# Editing a minibinder against a PaaX-like repressor protein

The target is the transcriptional repressor PaaX-like central Cas2-like domain-containing protein from the Microgenomates group.

Target sequence: MHAMGRRSKTTDLLLWALEKSIDTGIFLYDFAYYTHHYAYGQPNLDRYELYHIVQRLKKKGWVETIKNEGKVLVKLTSTGRNQLAIEKALKLNKWDGKFRVVIFDIPEKSRKVRNILRWKLKSWGFKYLQKSIWVSKKEVEKPMREFIKELGVEKWVHVLVCTDIGSNVSIFNDR

Starting minibinder sequence: QPMSSAEQAEMILTAASIAKRMIRELKARFGKDDPEIQELLDDMRELVDEAEANAETGDQEELLRLLRVIFQVLDELEDR

Every structure here is computed, and every effect on binding is a judgment drawn from the predicted interface, with nothing measured.

## The contact faces of helices 2 and 3

Relative to the starting design, our first parent, D75F is predicted to favor complex formation. The binder's Asp75, on helix 3, only grazes target Lys60, whereas Phe75 lies against both Lys59 and Lys60. An acid might look like the natural partner for lysines, but each lysine carries its charge at the end of a hydrocarbon stem. The ring probably gains by covering those stems. D75F is carried forward, and this variant becomes the parent.

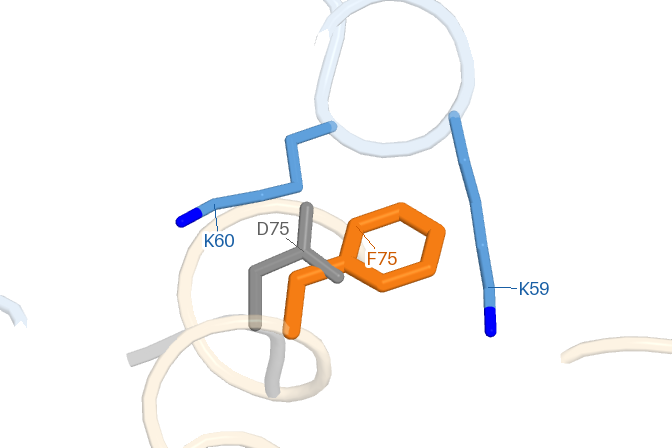
D75F beside target Lys59 and Lys60, with the old side chain in gray, the new one in orange and target residues in blue. Throughout, dashed lines are the polar contacts of just the one model drawn; the text goes by what most predictions agree on, which may be fewer bonds.

The next variant combines M44I and V69H, and the computed verdict is a large loss. In the parent, Met44 on helix 2 rests on target Ile116, and Val69 on helix 3 sits against target Phe147, Glu150 and Leu151. The variant cannot be placed reliably on the target, so there are no new contacts to read. A polar imidazole may suit that largely hydrophobic patch poorly, and a branched isoleucine may not reach where methionine does. Either edit could be responsible, and neither is kept.

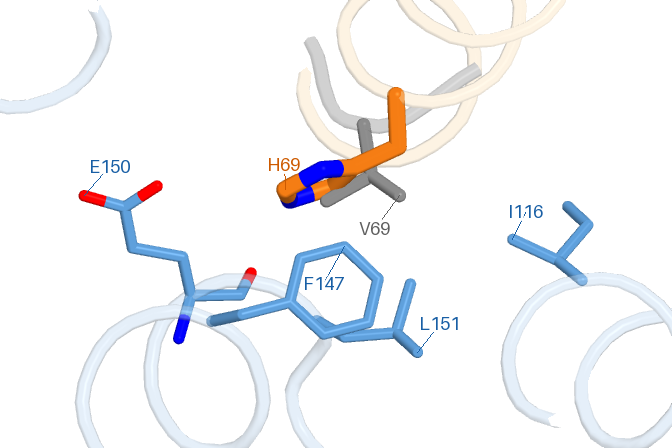
V69H, shown with target Ile116, Phe147, Glu150 and Leu151.

Versus the parent, the variant with E50R and V73A is predicted to be the weaker binder. Glu50 on the binder's helix 2 forms a salt bridge with target Lys112, while Arg50 merely brushes Lys109 and Lys112, whose charge it shares. On helix 3, Ala73 still meets target Trp119 as valine does, but has less surface to offer. A new salt bridge from binder Asp43 to target Lys112 does not rescue the variant. Both charge repulsion and thinner packing are plausible costs, and the parent stays.

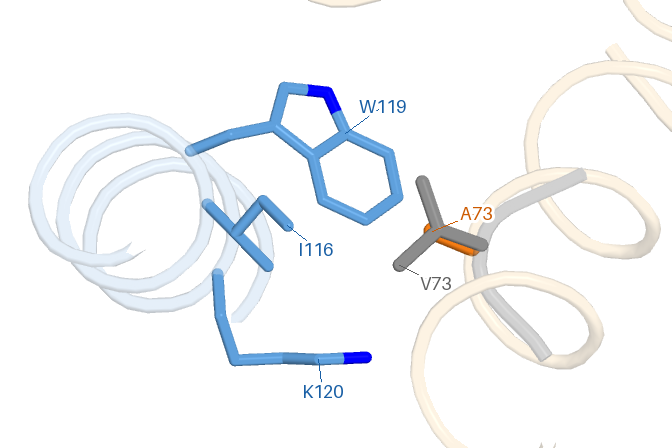
V73A, shown with target Ile116, Trp119 and Lys120.

With L47F, the modelled interface binds far worse. Leu47 on the binder's helix 2 fits against target Lys112 and Val113. Phe47 keeps only the lysine, and binder Asp43, a turn away, loses its own packing against that residue. Since this is a lone edit that preserves hydrophobicity, shape is the likely problem: a broad, rigid ring seems unable to settle where the leucine does. Leu47 is retained.

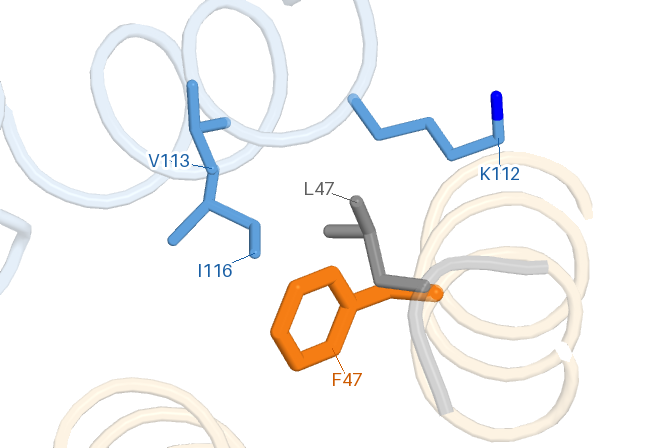
L47F beside target Lys112, Val113 and Ile116.

Taken together, R68F and F75L seem to disfavor complex formation in the prediction. Both lie on the binder's helix 3. Arg68 gives up its salt bridge with target Glu150, and the phenylalanine replacing it hardly reaches Thr79 or Glu150. Leu75 keeps just a glancing contact with target Lys60, where Phe75 covers Lys59 as well. Each edit removes an interaction, so the loss cannot be assigned to one, and both are dropped.

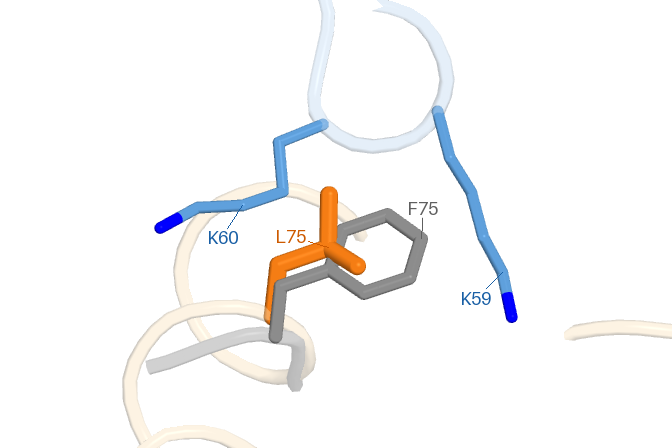
F75L beside target Lys59 and Lys60.

## The rim and the outer surface

For E39L with R80V, the predicted verdict is neutral. The binder's Glu39, on helix 2, is only in marginal contact with target Arg111 and Asn115, and Leu39 finds no lasting partner. At the binder's C terminus, Arg80 skims target Trp119, while Val80 skims His2 and Ala3 instead. Neither position seems to contribute much in this pose, and the parent is unchanged.

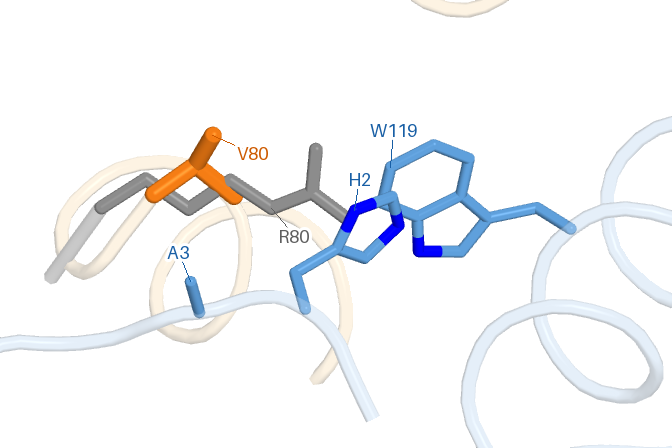
R80V, shown with target His2, Ala3 and Trp119.

The variant carrying Q8K and D49E is expected to be about as good a binder as the parent. Binder positions 8, on helix 1, and 49, on helix 2, make no persistent contact with the target before or after. Lysine and glutamate are both comfortable on the surface of a helix, so there is little reason for the interface to respond. Neither edit is carried forward.

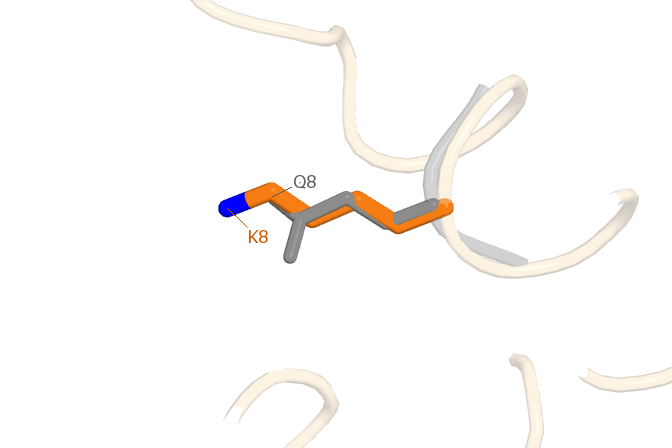
Q8K on the binder, with no target residue near enough to be drawn.

## In and around the target's hydrophobic patch

For the L66Y variant, the interface is computed to bind worse. Leu66 on the binder's helix 3 lies just within reach of target Val113 and Leu151. Tyr66 makes firmer contact with Val113, and binder Gln72 picks up target Thr79, so the contacts alone do not explain the loss. A bulky ring may simply be awkward to accommodate here. The parent keeps its leucine.

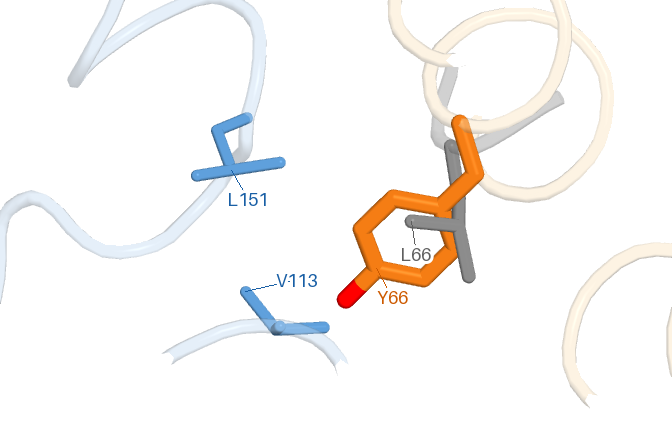
L66Y beside target Val113 and Leu151.

Relative to the parent, L47W with E76D is predicted to disfavor the complex strongly. The binder's Trp47 keeps the leucine's contacts with target Lys112 and Val113 and adds Ile116. On helix 3, Asp76 preserves the glutamate's packing against target Trp119 and its salt bridge with Lys120. Nothing in those contacts accounts for so large a drop. The L47F result makes a ring at position 47 the natural suspect, although the shorter acid could contribute too. Both edits are discarded.

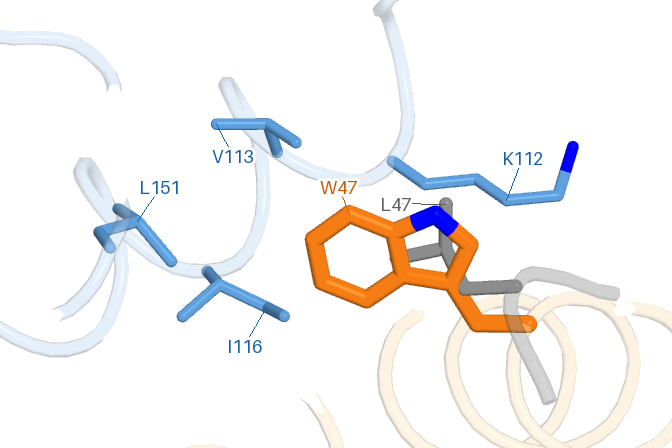
L47W among target Lys112, Val113, Ile116 and Leu151.

L47R comes next, on its own, and the computed verdict is a heavy loss. The parent's Leu47 nestles against target Lys112 and Val113, but with arginine no dependable arrangement of the complex emerges. In the parent's pose, the edit would put a positive charge beside a lysine and a nonpolar valine. Every replacement tried here is larger than leucine, which suggests a site suited to a compact aliphatic side chain. Leu47 stays.

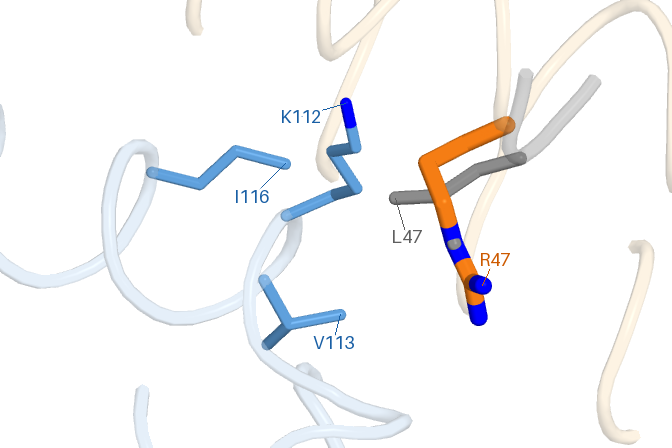
L47R, shown with target Lys112, Val113 and Ile116.

The E39D variant is predicted to bind about as well as the parent. Shortening this acid on the binder's helix 2 removes its faint contacts with target Arg111 and Asn115. Leucine also loses them without evident cost, so Glu39 probably does little for the interface despite the opposite charge nearby. The edit is not adopted.

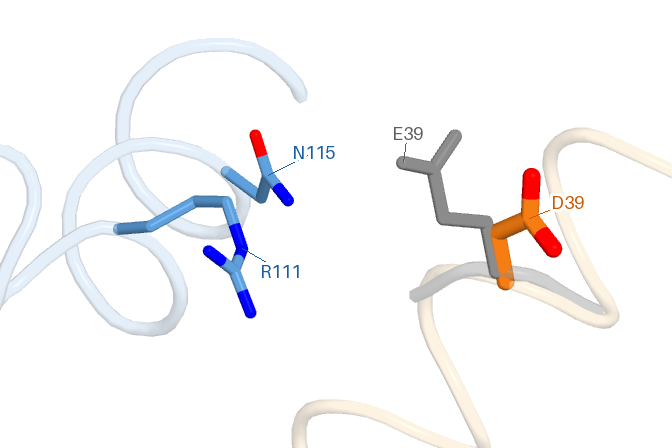
E39D near target Arg111 and Asn115.

With E46Q and V69W, the modelled interface binds much worse. On the binder's helix 2, Gln46 still lies along target Lys112, but a hydrogen bond replaces the glutamate's salt bridge. Binder Trp69 keeps target Phe147 and Leu151, loses Glu150 and extends to Ile116 and Leu117. Reaching further need not mean fitting better, and an indole in a space that suits valine may push the surfaces out of register. The lost charge pair is an equally available explanation. Neither edit survives.

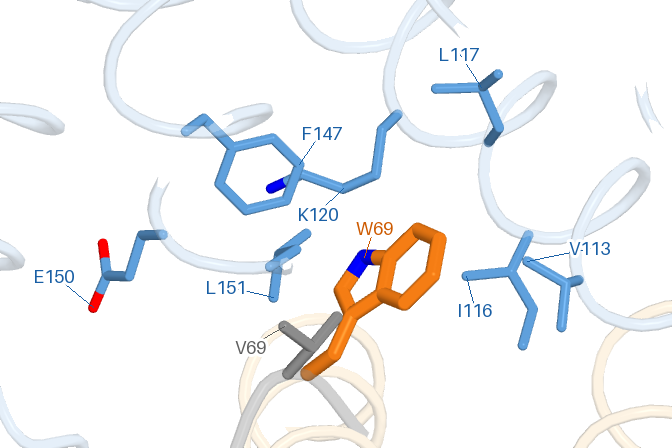
V69W among target Val113, Ile116, Leu117, Lys120, Phe147, Glu150 and Leu151.

## Around target Trp119, Lys59 and Lys60

In the prediction, E36D seems to leave complex formation essentially unaffected. Glu36 on the binder's helix 2 leans on target Lys122 and forms a salt bridge with it, while the shorter Asp36 scarcely gets there. Salt bridges at the edge of an interface compete with water and can be worth little, which may be the case here. The parent remains as it is.

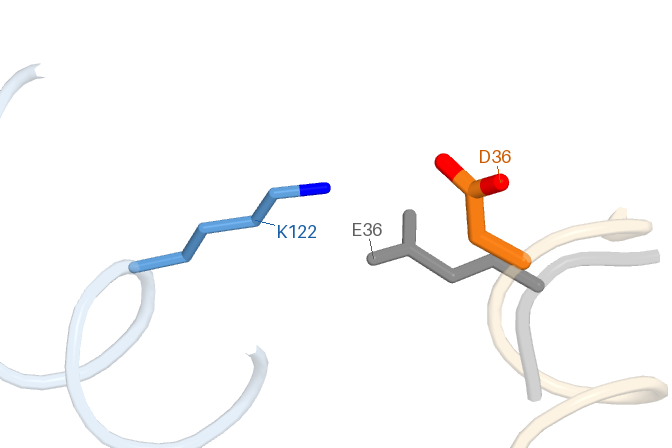
E36D beside target Lys122.

For A15D together with V73I, the computed verdict is a gain. Ala15 on the binder's helix 1 has no stable target contact, but Asp15 meets target Lys59 and forms a salt bridge with it. On helix 3, Val73 rests on target Trp119 alone, whereas Ile73, larger by one carbon, spans Ile116, Trp119 and Lys120.

The surroundings adjust as well. Binder Arg68 now lies against target Lys60 and Gly61, and binder Phe71 against Lys59. Meanwhile binder Val69 leaves target Glu150, and binder Asp79 loses its salt bridge with Lys60. The new charge pair and the fuller hydrophobic packing could each help, and no variant separates them. Both edits join D75F in the new parent.

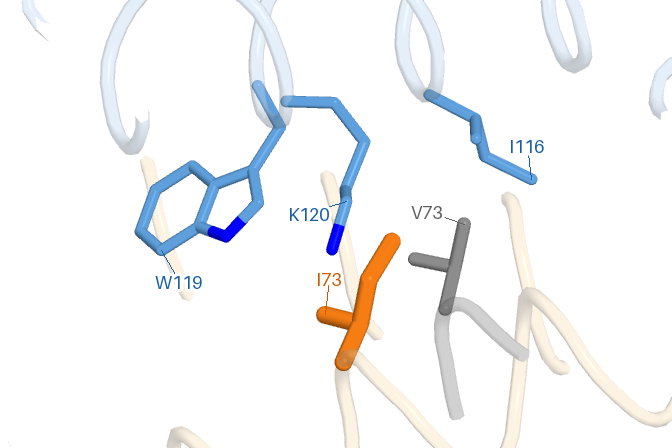
V73I beside target Ile116, Trp119 and Lys120.

Against this parent, the Q72T variant is expected to be the weaker binder. Gln72 on the binder's helix 3 lies against target Lys60 and hydrogen bonds to its backbone, while Thr72 contacts target Gln83 instead. The binder also loses the Asp15 salt bridge and Phe71 packing at target Lys59, along with the Arg68 contact at Lys60. In exchange, Arg68 hydrogen bonds to target Thr79 and Val69 returns to target Glu150. The long glutamine probably helps hold this side of the binder in place, at a distance threonine cannot span. Gln72 is kept.

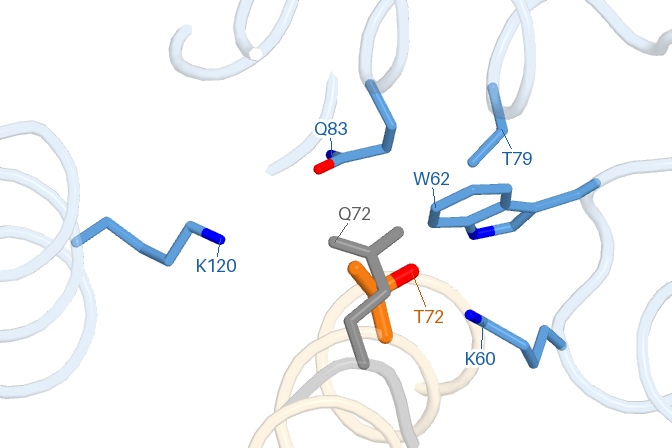
Q72T, shown with target Lys60, Trp62, Thr79, Gln83 and Lys120.

For the variant with R68E and D79T, the predicted interface binds far worse. On the parent's helix 3, Arg68 rests on target Lys60 and Gly61, and Asp79 touches target Arg6 and pairs with Arg56. Neither Glu68 nor Thr79 holds on to the target. Binder Val69 regains target Glu150, but the Asp15 salt bridge and Phe71 packing at target Lys59 disappear, as does the hydrogen bond from binder Gln72 to the Lys60 backbone. These contacts appear to depend on one another, though which edit unsettles them is unclear. Both edits are dropped.

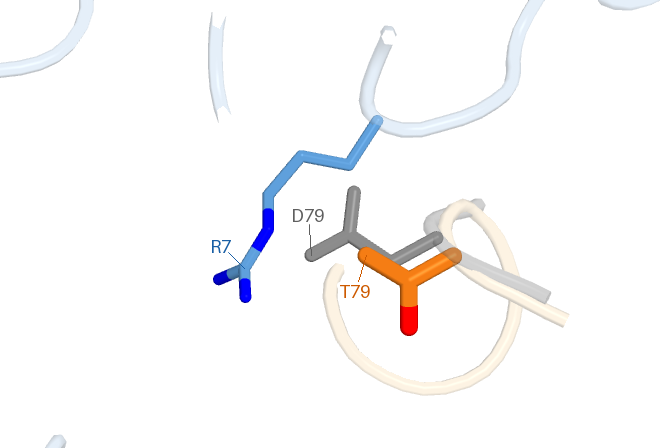
D79T near target Arg7, with the old binder laid onto the new pose.

## Along the target helix from Lys112 to Ile116

Relative to the parent, L66F is predicted to disfavor complex formation. The binder's Leu66 now touches target Ile116 and Leu151 only lightly, and Phe66 sits properly against both, while binder Glu36 loses its packing against target Trp119. As with tyrosine, closer local contact accompanies a poorer result. Phenylalanine has no hydroxyl, so the shared difficulty is more likely the ring's bulk or shape. Leu66 stays.

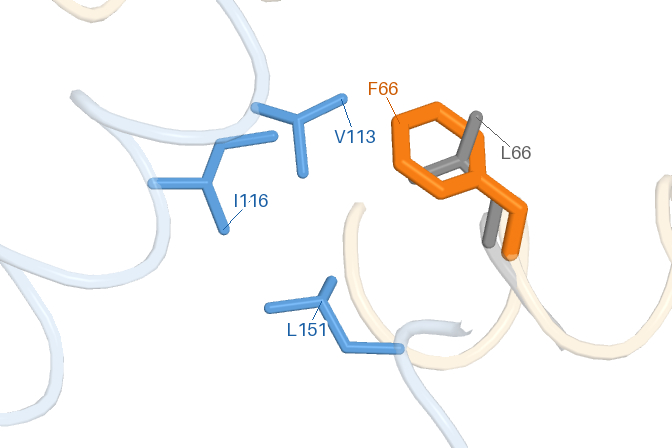
L66F beside target Val113, Ile116 and Leu151.

For D43T, the computed verdict is a loss. Asp43 on the binder's helix 2 lies against target Lys112 and hydrogen bonds to Asn115, and Thr43 keeps only the lysine contact. Further away, the binder loses the Asp15 salt bridge to target Lys59, the Ile37 contact with Trp119 and the Arg68 contact with Lys60. Binder Val69 gains target Glu150, and binder Glu76 gains packing against Trp119 and a hydrogen bond to Ser123. Such scattered changes suggest that Asp43 helps set how the whole binder sits. The edit is not kept.

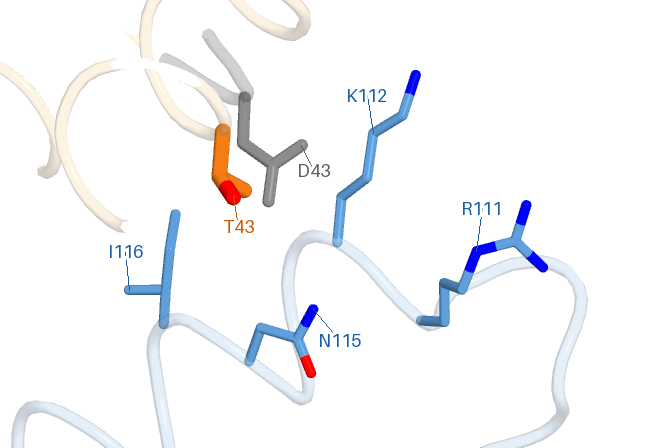
D43T among target Arg111, Lys112, Asn115 and Ile116.

## The interface as a whole

The best design carries A15D, V73I and D75F. It is predicted to bind far better than the starting design, and its interface is modelled with confidence.

Final sequence: QPMSSAEQAEMILTDASIAKRMIRELKARFGKDDPEIQELLDDMRELVDEAEANAETGDQEELLRLLRVIFQILFELEDR

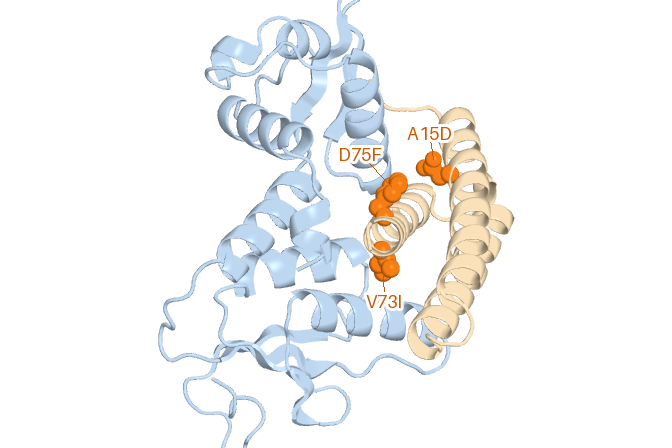
The final complex, with the target in pale blue, the binder in pale orange and the side chains that differ from the start as orange spheres.

The predictions favor a binder that covers the target's hydrophobic patch with moderately sized aliphatic side chains. Binder Leu47 meets target Lys112 and Val113, Met44 meets Ile116, and Val69 meets Phe147 and Leu151. The binder's Ile37, Leu40, Ile73 and Leu77 gather around target Trp119. The evidence is clearest for leucine at binder positions 47 and 66, while the support for Val69 and Ile73 comes from paired edits. An aromatic ring is favored at binder position 75, where it lies across target Arg56, Lys59 and Lys60.

Around that core, the favored design answers a basic surface with acids. Binder Asp15 pairs with target Lys59, Glu46 and Glu50 with Lys112, Glu76 with Lys120, and Glu78 and Asp79 with Arg56, though none of these pairs is tested alone. Single edits do support keeping the binder's hydrogen-bonding Asp43 and Gln72. Binder positions 8, 36, 39, 49 and 80 tolerate the changes tried.

On the binder, the predictions argue against rings at 47 or 66, arginine at 47, and threonine at 43 or 72. Less directly, they argue against bulky side chains at 69 and against giving up the charges at 46, 50, 68 and 79. In the hydrophobic core especially, they favor a side chain that fits the space over one that merely touches more of the target.